Client: What surface does my two-helix, 66-residue minibinder cover on its target, the Nu1 subunit of a phage DNA packaging terminase from Aquimonas?

Target: MPLSSGFLAGFDLGKPAPSQADFGLLVGLSQQHVSRLIAAGVLVEGASLREWVRAYTQRLRDTAADRARQSSPELQRERLGLLRARAEGLRMRNAERMAELAPVAVMDALLVKTGARIAPILAAIAPRLRAELPHLQHNPAAYAAIAQTVAKAVAVARDMRREAVDSGDDDNEPAGSDLEFPRDEP

Starting binder: MWKRYRKLLKKYHKEIIAYLEEVLEELIEVSDNPEAIKDFKELIKEIKEEFKEVQKLVKELEKKSS

Here is the predicted structure of the unmutated complex.
């Protein structure tokens, strides 16, 4: 019985795991690789598809963490935050396919959600750079310039919304007015 | 409507990346820590990939509805 792309679209995560080959097709691994994950105890034979997906995604996170040990730990945490935001963006895509009848509301929500996920990542940049780089700790003018530039990027991310259009055409409202600052609530 | 969303996302992407590249230039001038500079370049790259992925998904949704 073939496990076609239709099966993948409606896959029941509570069912027992499919064959090793079918799971491999789902996550982009060879059957031999899936067999090794079972032998290593990462995937438990007889467990549900949900449990296999959870175990495999945890292994991917662990592998990313091992590579991060060769670089700044704080900046690697920011990279992991971006990877999580990417995964949530894919979930939003699925919701938008189901909600095509209200595209304006979906567009506004997607813009706001994208900005809300990026803003804290950007806001962490300046303090992390200061903590990691002695030259910034001892050069307050350089730190202030970096922090100010990062704050501009944060403001862009926090203000992502449907009403901002092509800057060459609709850039008639100055940013940074008092109207913008009081709406900067967490 | 998806076309307007792509334009807005592209505008926001360009502004954020321009500021982050400005920060990178300042870091290179004030720091001799090549690992921190490398990690910041990778952060910029990850943000670029995030915006590209969202743009690709929106293009796919736009094609489906047309």
């Amino acid at each position: 019985m073939p496990l076609s792309s239709g099966f993948l679209a409606g896959f029941d995560l509570g069912k027992p795991a499919p064959s090793q080959a079918d799971f491999g097709l789902l996550v982009g691994l060879s059957q031999q690789h899936v067999s090794r994950l079972i032998a290593a105890g990462v995937l438990v034979e007889g467990a549900s598809l949900r449990e296999w997906v959870r175990a495999y995604t945890q292994r991917l996170r662990d592998t990313a963490a091992d590579r991060a040990r060769q670089s700044s730990p704080e900046l690697q945490r920011e990279r992991l935050g971006l990877l999580r935001a990417r995964a949530e963006g894919l979930r939003m895509r699925n919701a938008e396919r189901m909600a095509e009848l209200a595209p304006v509301a979906v567009m506004d929500a997607l813009l706001v959600k994208t900005g809300a996920r990026i803003a804290p990542i950007l806001a962490a940049i300046a303090p992390r750079l200061r903590a990691e780089l002695p030259h910034l700790q001892h050069n307050p003018a350089a730190y202030a310039a970096i922090a100010q530039t990062v704050a501009k990027a944060v403001a862009v991310a926090r203000d992502m919304r449907r009403e901002a259009v092509d800057s060459g055409d609709d850039d008639n409202e100055p940013a940074g007015s008092d109207l913008e600052f009081p709406r900067d609530e967490p | 409507m998806w076309k307007r969303y792509r334009k807005l996302l592209k505008k926001y992407h360009k502004e954020i990346i321009a500021y982050l590249e400005e920060v990178l230039e300042e870091l290179i001038e004030v720091s001799d820590n090549p690992e921190a500079i490398k990690d910041f370049k990778e952060l910029i790259k990850e943000i670029k990939e995030e915006f590209k992925e969202v743009q690709k998904l929106v293009k796919e949704l736009e094609k489906k509805s047309s």

Consultant: A long, mostly helical surface, running roughly from the target's Val104 to Ala164, where hydrophobic side chains lie among charged ones. All the structures and binding effects here are computed, and none is measured.

Client: Is changing the binder's tyrosine 12 to leucine a gain, a loss or neutral?

Consultant: A predicted loss. In the first helix, Tyr12 rests against the target's Leu111, Val156 and Met160 and hydrogen bonds to the backbone of Arg161. Leucine's side chain cannot form that bond, which may matter, but this mutant has no reliable pose to inspect.

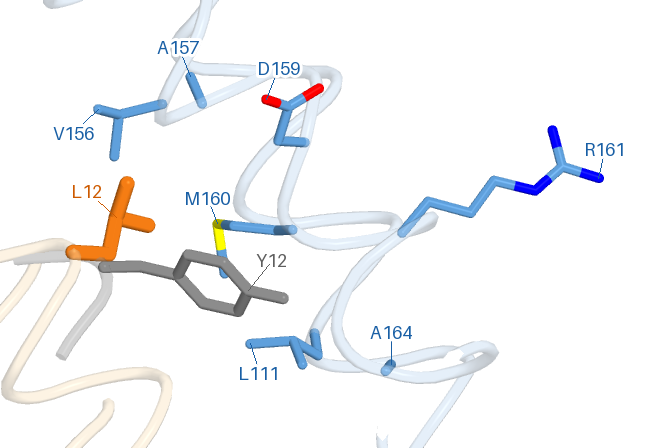
Tyrosine 12 to leucine near the target's Leu111, Val156 and Met160, with the old side chain gray, the new one orange and target residues blue. These views use one predicted model apiece and draw its polar contacts as dashes; some don't hold up in repeat predictions, and the text doesn't count them.

Client: Does tyrosine 19 to glutamate bind more tightly or more loosely?

Consultant: More loosely, by prediction. This first-helix ring covers the target's Thr149, Lys152, Ala153 and Val156. Glutamate probably suits that largely nonpolar patch poorly, though again the binder cannot be placed with confidence.

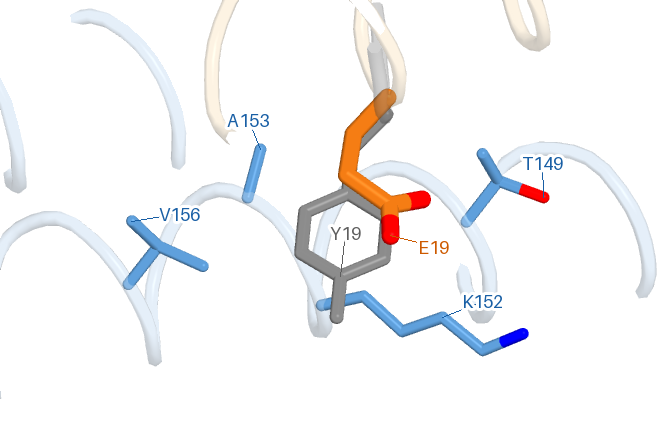
Tyrosine 19 to glutamate, with the target's Thr149, Lys152, Ala153 and Val156.

Client: Is tyrosine 12 to asparagine likely to make the binder stickier?

Consultant: Yes, it is predicted to be stickier, and becomes the best design so far. Asn12 gives up the target's Leu111, keeps Val156 and Met160, and hydrogen bonds to the backbone of Met160 instead of Arg161. The binder shifts, its Tyr5 bonding to the target's Asp108 and its Leu8 meeting Glu163. A compact amide may allow better seating while still engaging the backbone.

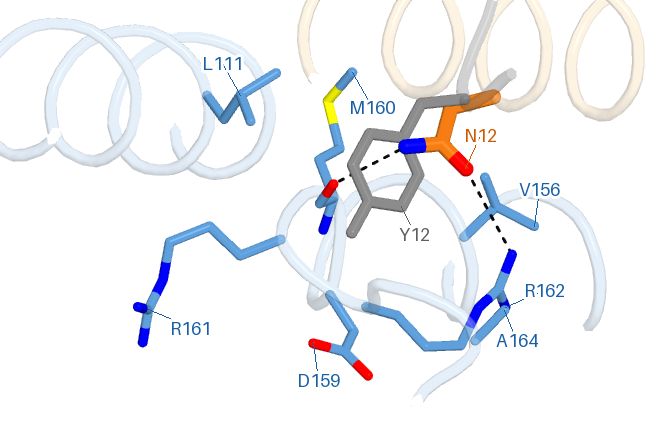
Tyrosine 12 to asparagine, with the target's Val156, Met160 and Arg161.

Client: Which way would asparagine 12 to aspartate, with glutamate 49 to isoleucine, move binding?

Consultant: Downward in the prediction. Asp12 still touches the target's Val156 and Met160 but loses the backbone bond, plausibly because aspartate lacks asparagine's hydrogen donor. The binder's Tyr5 also loses its bond to Asp108, and its Phe51 leaves Met160. Position 49, in the second helix, has no lasting contact either way, but its effect cannot be separated out.

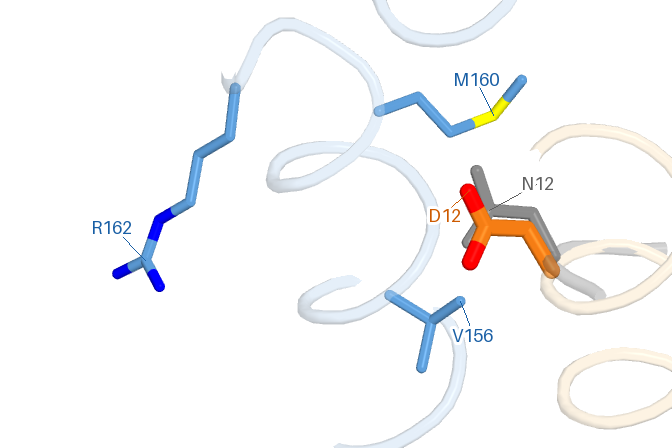
Asparagine 12 to aspartate, with the target's Val156, Met160 and Arg162.

Client: How does arginine 4 to glutamate rank against the best design so far?

Consultant: Below it in predicted binding. Early in the first helix, Arg4 forms a salt bridge with the target's Glu163, whereas glutamate only grazes Arg162. The hydrogen bonds from the binder's Tyr5 and Asn12 disappear too. Reversing the charge may loosen this end in this design.

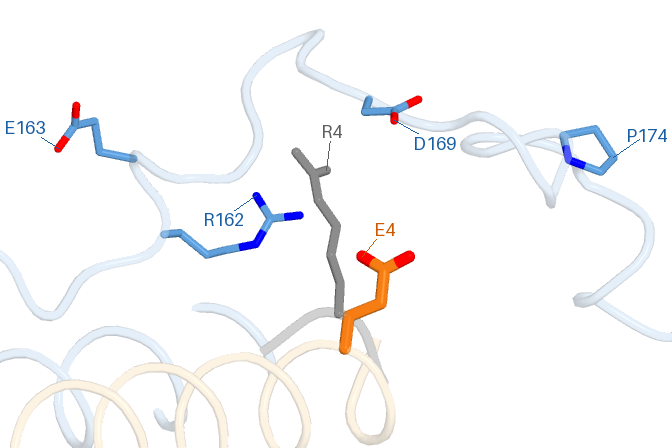
Arginine 4 to glutamate, with the target's Arg162 and Glu163.

Client: How would you label glutamate 46 to glutamine with glutamate 53 to lysine?

Consultant: As a computed loss. Neither second-helix position holds a steady contact with the target before or after, so the contacts leave this unexplained.

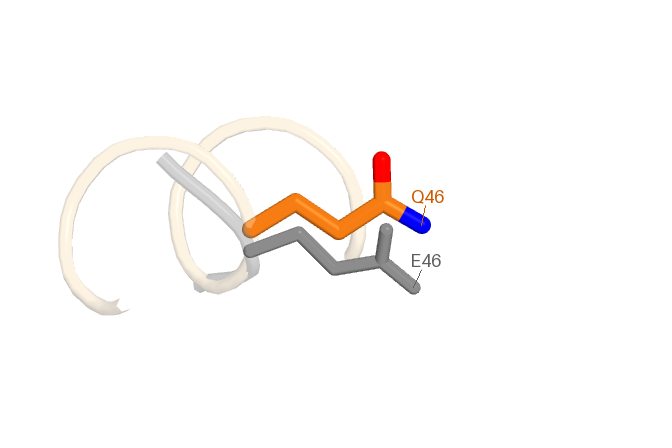
Glutamate 46 to glutamine, with the old binder laid onto the new pose and no target residue near enough to draw.

Client: Is binding tighter or looser with serine 31 to threonine and glutamate 50 to isoleucine?

Consultant: It is predicted to be tighter, and both changes carry forward. In the loop between the binder's helices, Ser31 touches the target's Leu133, while Thr31 meets and hydrogen bonds to His135. In the second helix, Glu50 has no steady partner, while Ile50 lies against the target's Ile118, a natural hydrophobic pairing. The pose moves, bringing the binder's Val30 onto Leu136. Either change, or both, could be responsible.

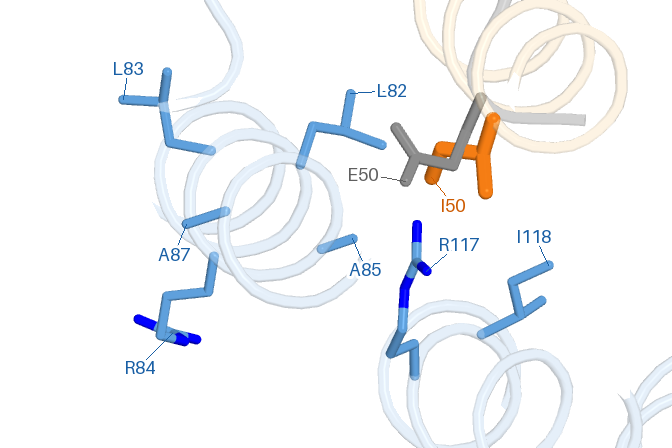
Glutamate 50 to isoleucine, with the target's Arg117 and Ile118.

Client: Would arginine 4 to lysine with leucine 8 to isoleucine be stickier?

Consultant: No, the prediction is less sticky. Lys4 trades the bridge to the target's Glu163 for one to Asp166 and touches Ala164. Ile8, a turn along, adds Leu111 and Ala164 to its Glu163 contact. As the binder shifts, its Lys11 pairs with Glu163, but its Asn12 loses the backbone bond. The new contacts apparently fail to compensate, and neither change can be blamed alone.

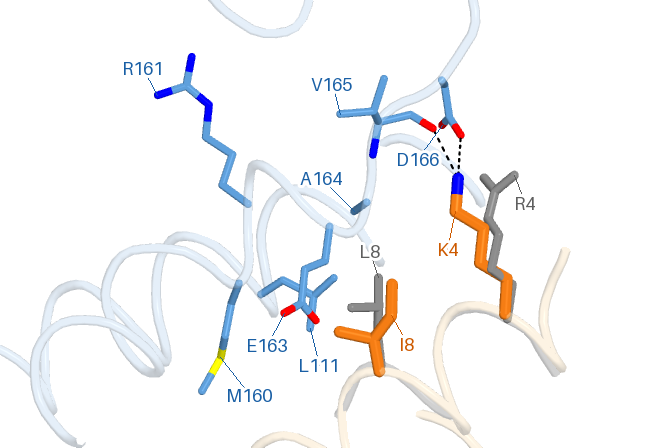
Leucine 8 to isoleucine and arginine 4 to lysine, with the target's Leu111, Glu163, Ala164 and Asp166.

Client: In what direction does asparagine 12 to lysine move binding?

Consultant: The predicted direction is down. Lysine keeps the target's Val156 and Met160 but lacks the backbone bond. In the altered pose the binder's Tyr19 reaches Val156, while its Arg4 loses the salt bridge. Taken with leucine and aspartate, this suggests that position 12 prefers a short, neutral hydrogen bonder.

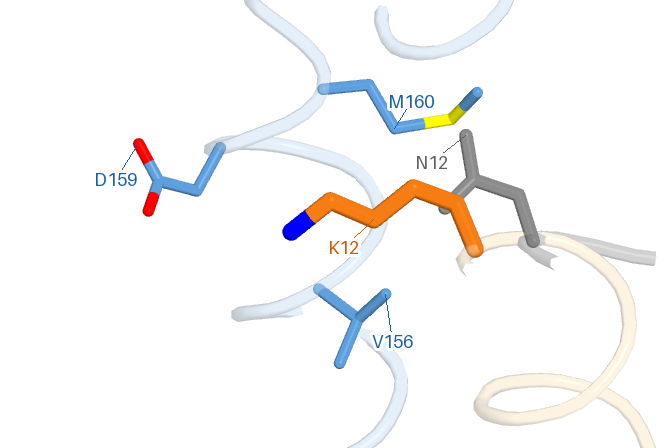
Asparagine 12 to lysine, with the target's Val156, Asp159 and Met160.

Client: Where does phenylalanine 40 to glutamine rank?

Consultant: Above the best design so far in predicted binding, so it takes over. In the second helix, Phe40 lies on the target's Ile125, whereas Gln40 hydrogen bonds to Arg128. The binder resettles, and its Glu26 bonds to the target's Thr149, although its Asp39 comes near the like-charged Glu132. Position 40 seems to sit at the polar rim of the hydrophobic surface, where an amide can outdo a ring.

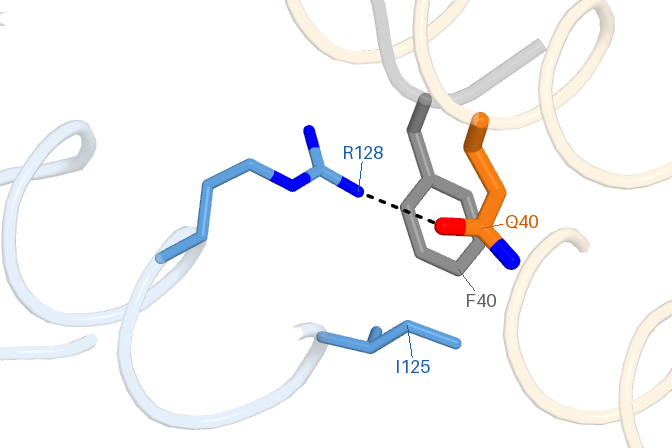
Phenylalanine 40 to glutamine, with the target's Ile125 and Arg128.

Client: Gain, loss or neutral for leucine 27 to lysine?

Consultant: A modelled loss. Late in the first helix, Leu27 meets the target's Leu129, while lysine lies against Ile146 instead. The binder's Ile28 takes over Leu129 and other contacts form, but its Val23 leaves Val150, its Val30 leaves Leu136 and its Glu26 loses the Thr149 bond. A charge is probably unwelcome among these hydrophobic residues.

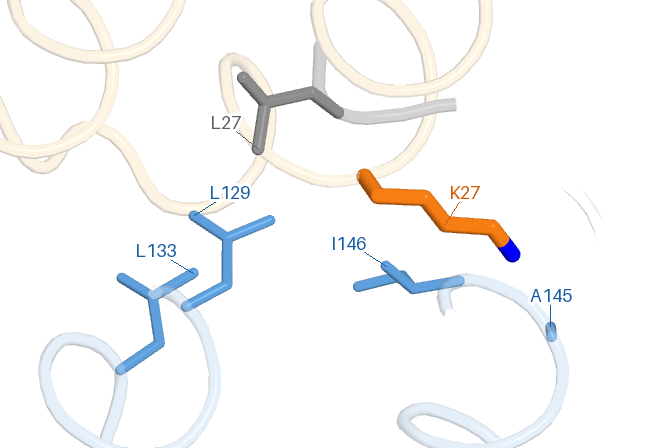
Leucine 27 to lysine, with the target's Leu129, Leu133 and Ile146.

Client: Does tyrosine 5 to isoleucine tighten or loosen binding?

Consultant: It is predicted to loosen it greatly. Both side chains touch the target's Met107 and Leu111, but only tyrosine hydrogen bonds to Asp108. The pose shifts, and the binder's Leu8 loses Arg161. This site appears to want the ring's reach and its hydroxyl, beyond mere hydrophobicity.

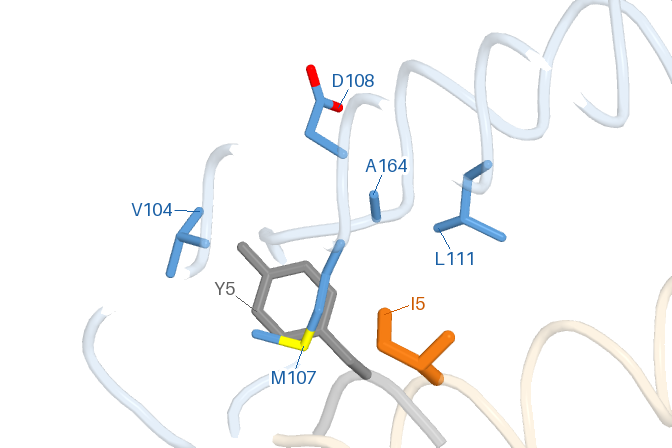
Tyrosine 5 to isoleucine, with the target's Met107, Asp108 and Leu111.

Client: Is tryptophan 2 to tyrosine with arginine 4 to glutamate any stickier?

Consultant: No, predicted binding is about unchanged, and neither change is kept. At the start of the first helix, Tyr2 retains the target's Met107 but loses tryptophan's contact with Pro103. Glu4 gives up the Glu163 bridge and rests against Arg162. The binder's Leu8 loses its contacts and its Asn12 the backbone bond. The contacts don't explain why this is tolerated, but the earlier cost of Glu4 seems to depend on context.

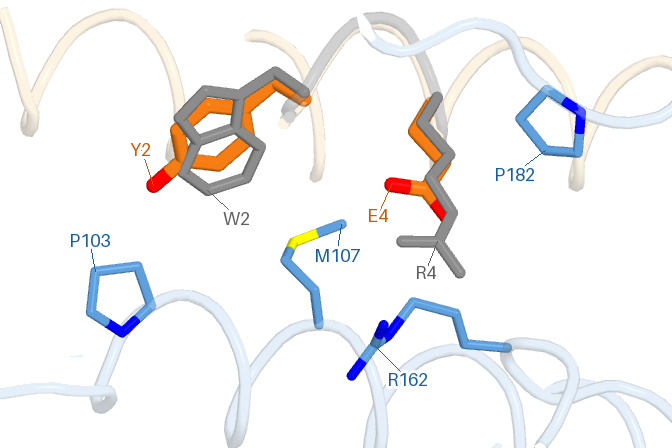
Tryptophan 2 to tyrosine and arginine 4 to glutamate, with the old binder laid onto the new pose and the target's Pro103, Met107 and Arg162.

Client: Which way do glutamate 26 to isoleucine and asparagine 33 to aspartate move binding?

Consultant: It stays about put in the prediction, so neither carries forward. Ile26 keeps the target's Ile146 and exchanges the Thr149 bond for contact with Ala145. Loop position 33 touches Leu133 either way. The binder's Val23 and Val30 lose Val150 and Leu136, so the new packing may simply offset the losses.

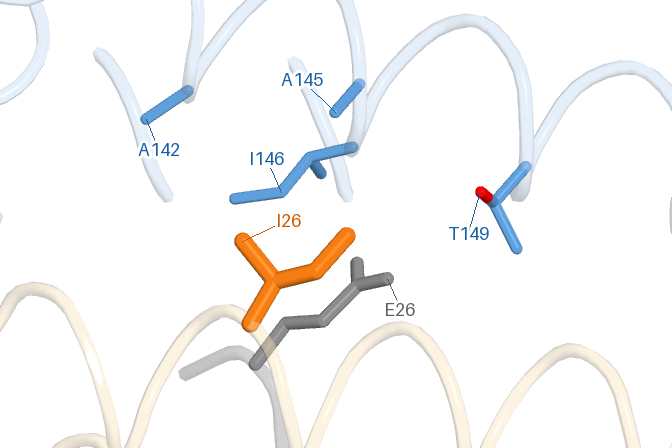
Glutamate 26 to isoleucine, with the target's Ala145, Ile146 and Thr149.

Client: How does glutamine 55 to lysine rank?

Consultant: Level with the best design so far in predicted binding, and it is not kept. In the second helix, Gln55 has no steady contact, while lysine reaches Phe181 in the target's tail. The binder's Lys11 also meets Ala164. These peripheral contacts seem to add little.

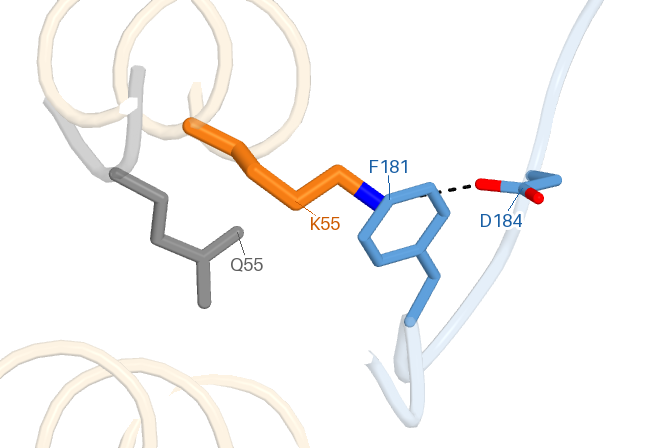
Glutamine 55 to lysine, with the target's Phe181 and Asp184.

Client: What label does tyrosine 19 to glutamate get in the best design so far?

Consultant: A large predicted loss. The pose shifts, yet glutamate touches the same target residues as tyrosine: Thr149, Lys152 and Ala153. The likely difference is that a broad ring shields this patch, while a carboxylate sheds water there without forming a salt bridge to Lys152.

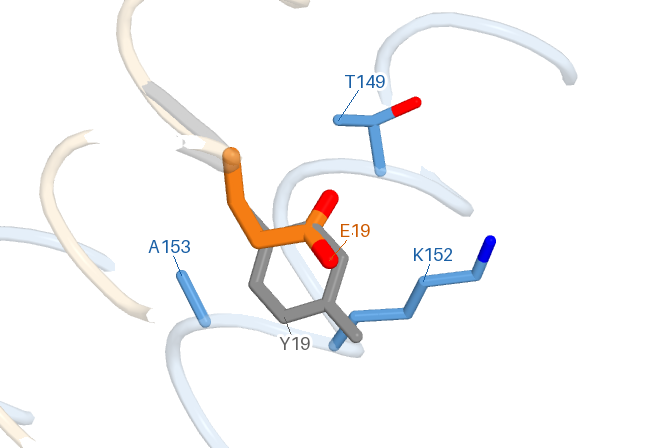
Tyrosine 19 to glutamate, with the old binder laid onto the new pose and the target's Thr149, Lys152 and Ala153.

Client: Is isoleucine 50 to methionine tighter or looser?

Consultant: Much looser, as modelled. Ile50 sits against the target's Arg117 and Ile118, while methionine leaves both for Ile121. The binder moves, its Glu26 gaining Ala145 and its Leu8 losing Arg161. Compact, branched isoleucine probably fits here better than a long, flexible chain.

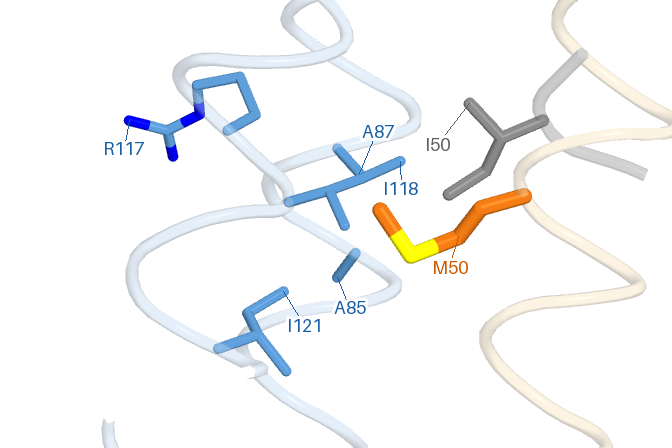
Isoleucine 50 to methionine, with the target's Arg117, Ile118 and Ile121.

Client: Would lysine 7 to arginine make it stickier?

Consultant: No, it is expected to bind about as well, and is not kept. In the first helix, Lys7 has no lasting partner, while arginine touches the target's Asp170 without a salt bridge. A shift also brings the binder's Glu26 onto Ala145. Neither contact appears to matter much.

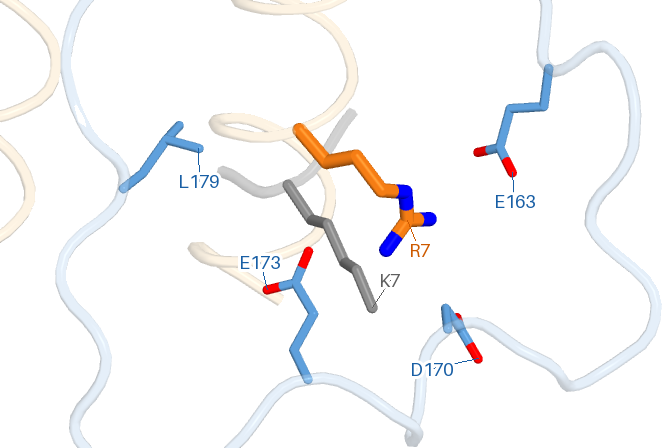
Lysine 7 to arginine, with the target's Glu163, Asp170 and Glu173.

Client: Which design is best overall?

Consultant: The one combining tyrosine 12 to asparagine, serine 31 to threonine, phenylalanine 40 to glutamine and glutamate 50 to isoleucine. It is predicted to bind far better than the starting design, with a confidently modelled interface.

Final binder: MWKRYRKLLKKNHKEIIAYLEEVLEELIEVTDNPEAIKDQKELIKEIKEIFKEVQKLVKELEKKSS

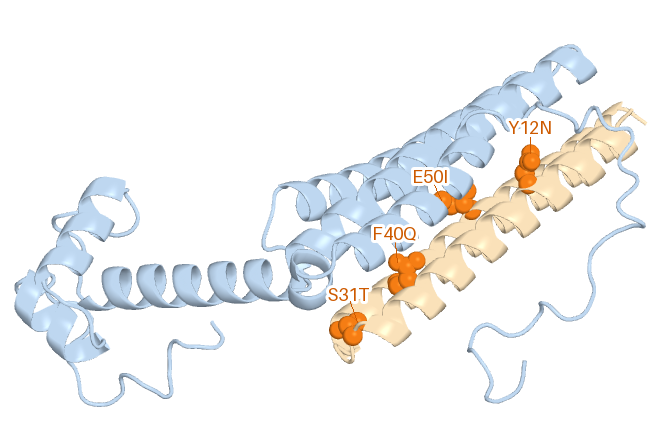
The whole final complex, with the target pale blue, the binder pale orange and the side chains that differ from the start as orange spheres.

Client: So what does this target want from a binder?

Consultant: The predictions favor hydrophobic packing of a particular shape, edged with hydrogen bonds. The binder's Tyr5 supplies a ring and hydroxyl for the target's Met107, Leu111 and Asp108. Its Tyr19 covers Thr149 to Ala153, its Leu27 meets Leu129, and its branched Ile50 fits against Arg117 and Ile118. Neutral amides are favored at binder positions 12 and 40, bonding to the target's Met160 backbone and Arg128. Arg4's bridge to Glu163 helps only in some contexts, and Thr31, which ends up against Leu133, has no separately established benefit.

The predictions argue against leucine, aspartate or lysine at binder position 12, glutamate at 19, lysine at 27, isoleucine at 5 and methionine at 50. Extra contacts with the target's tail bring no clear predicted gain.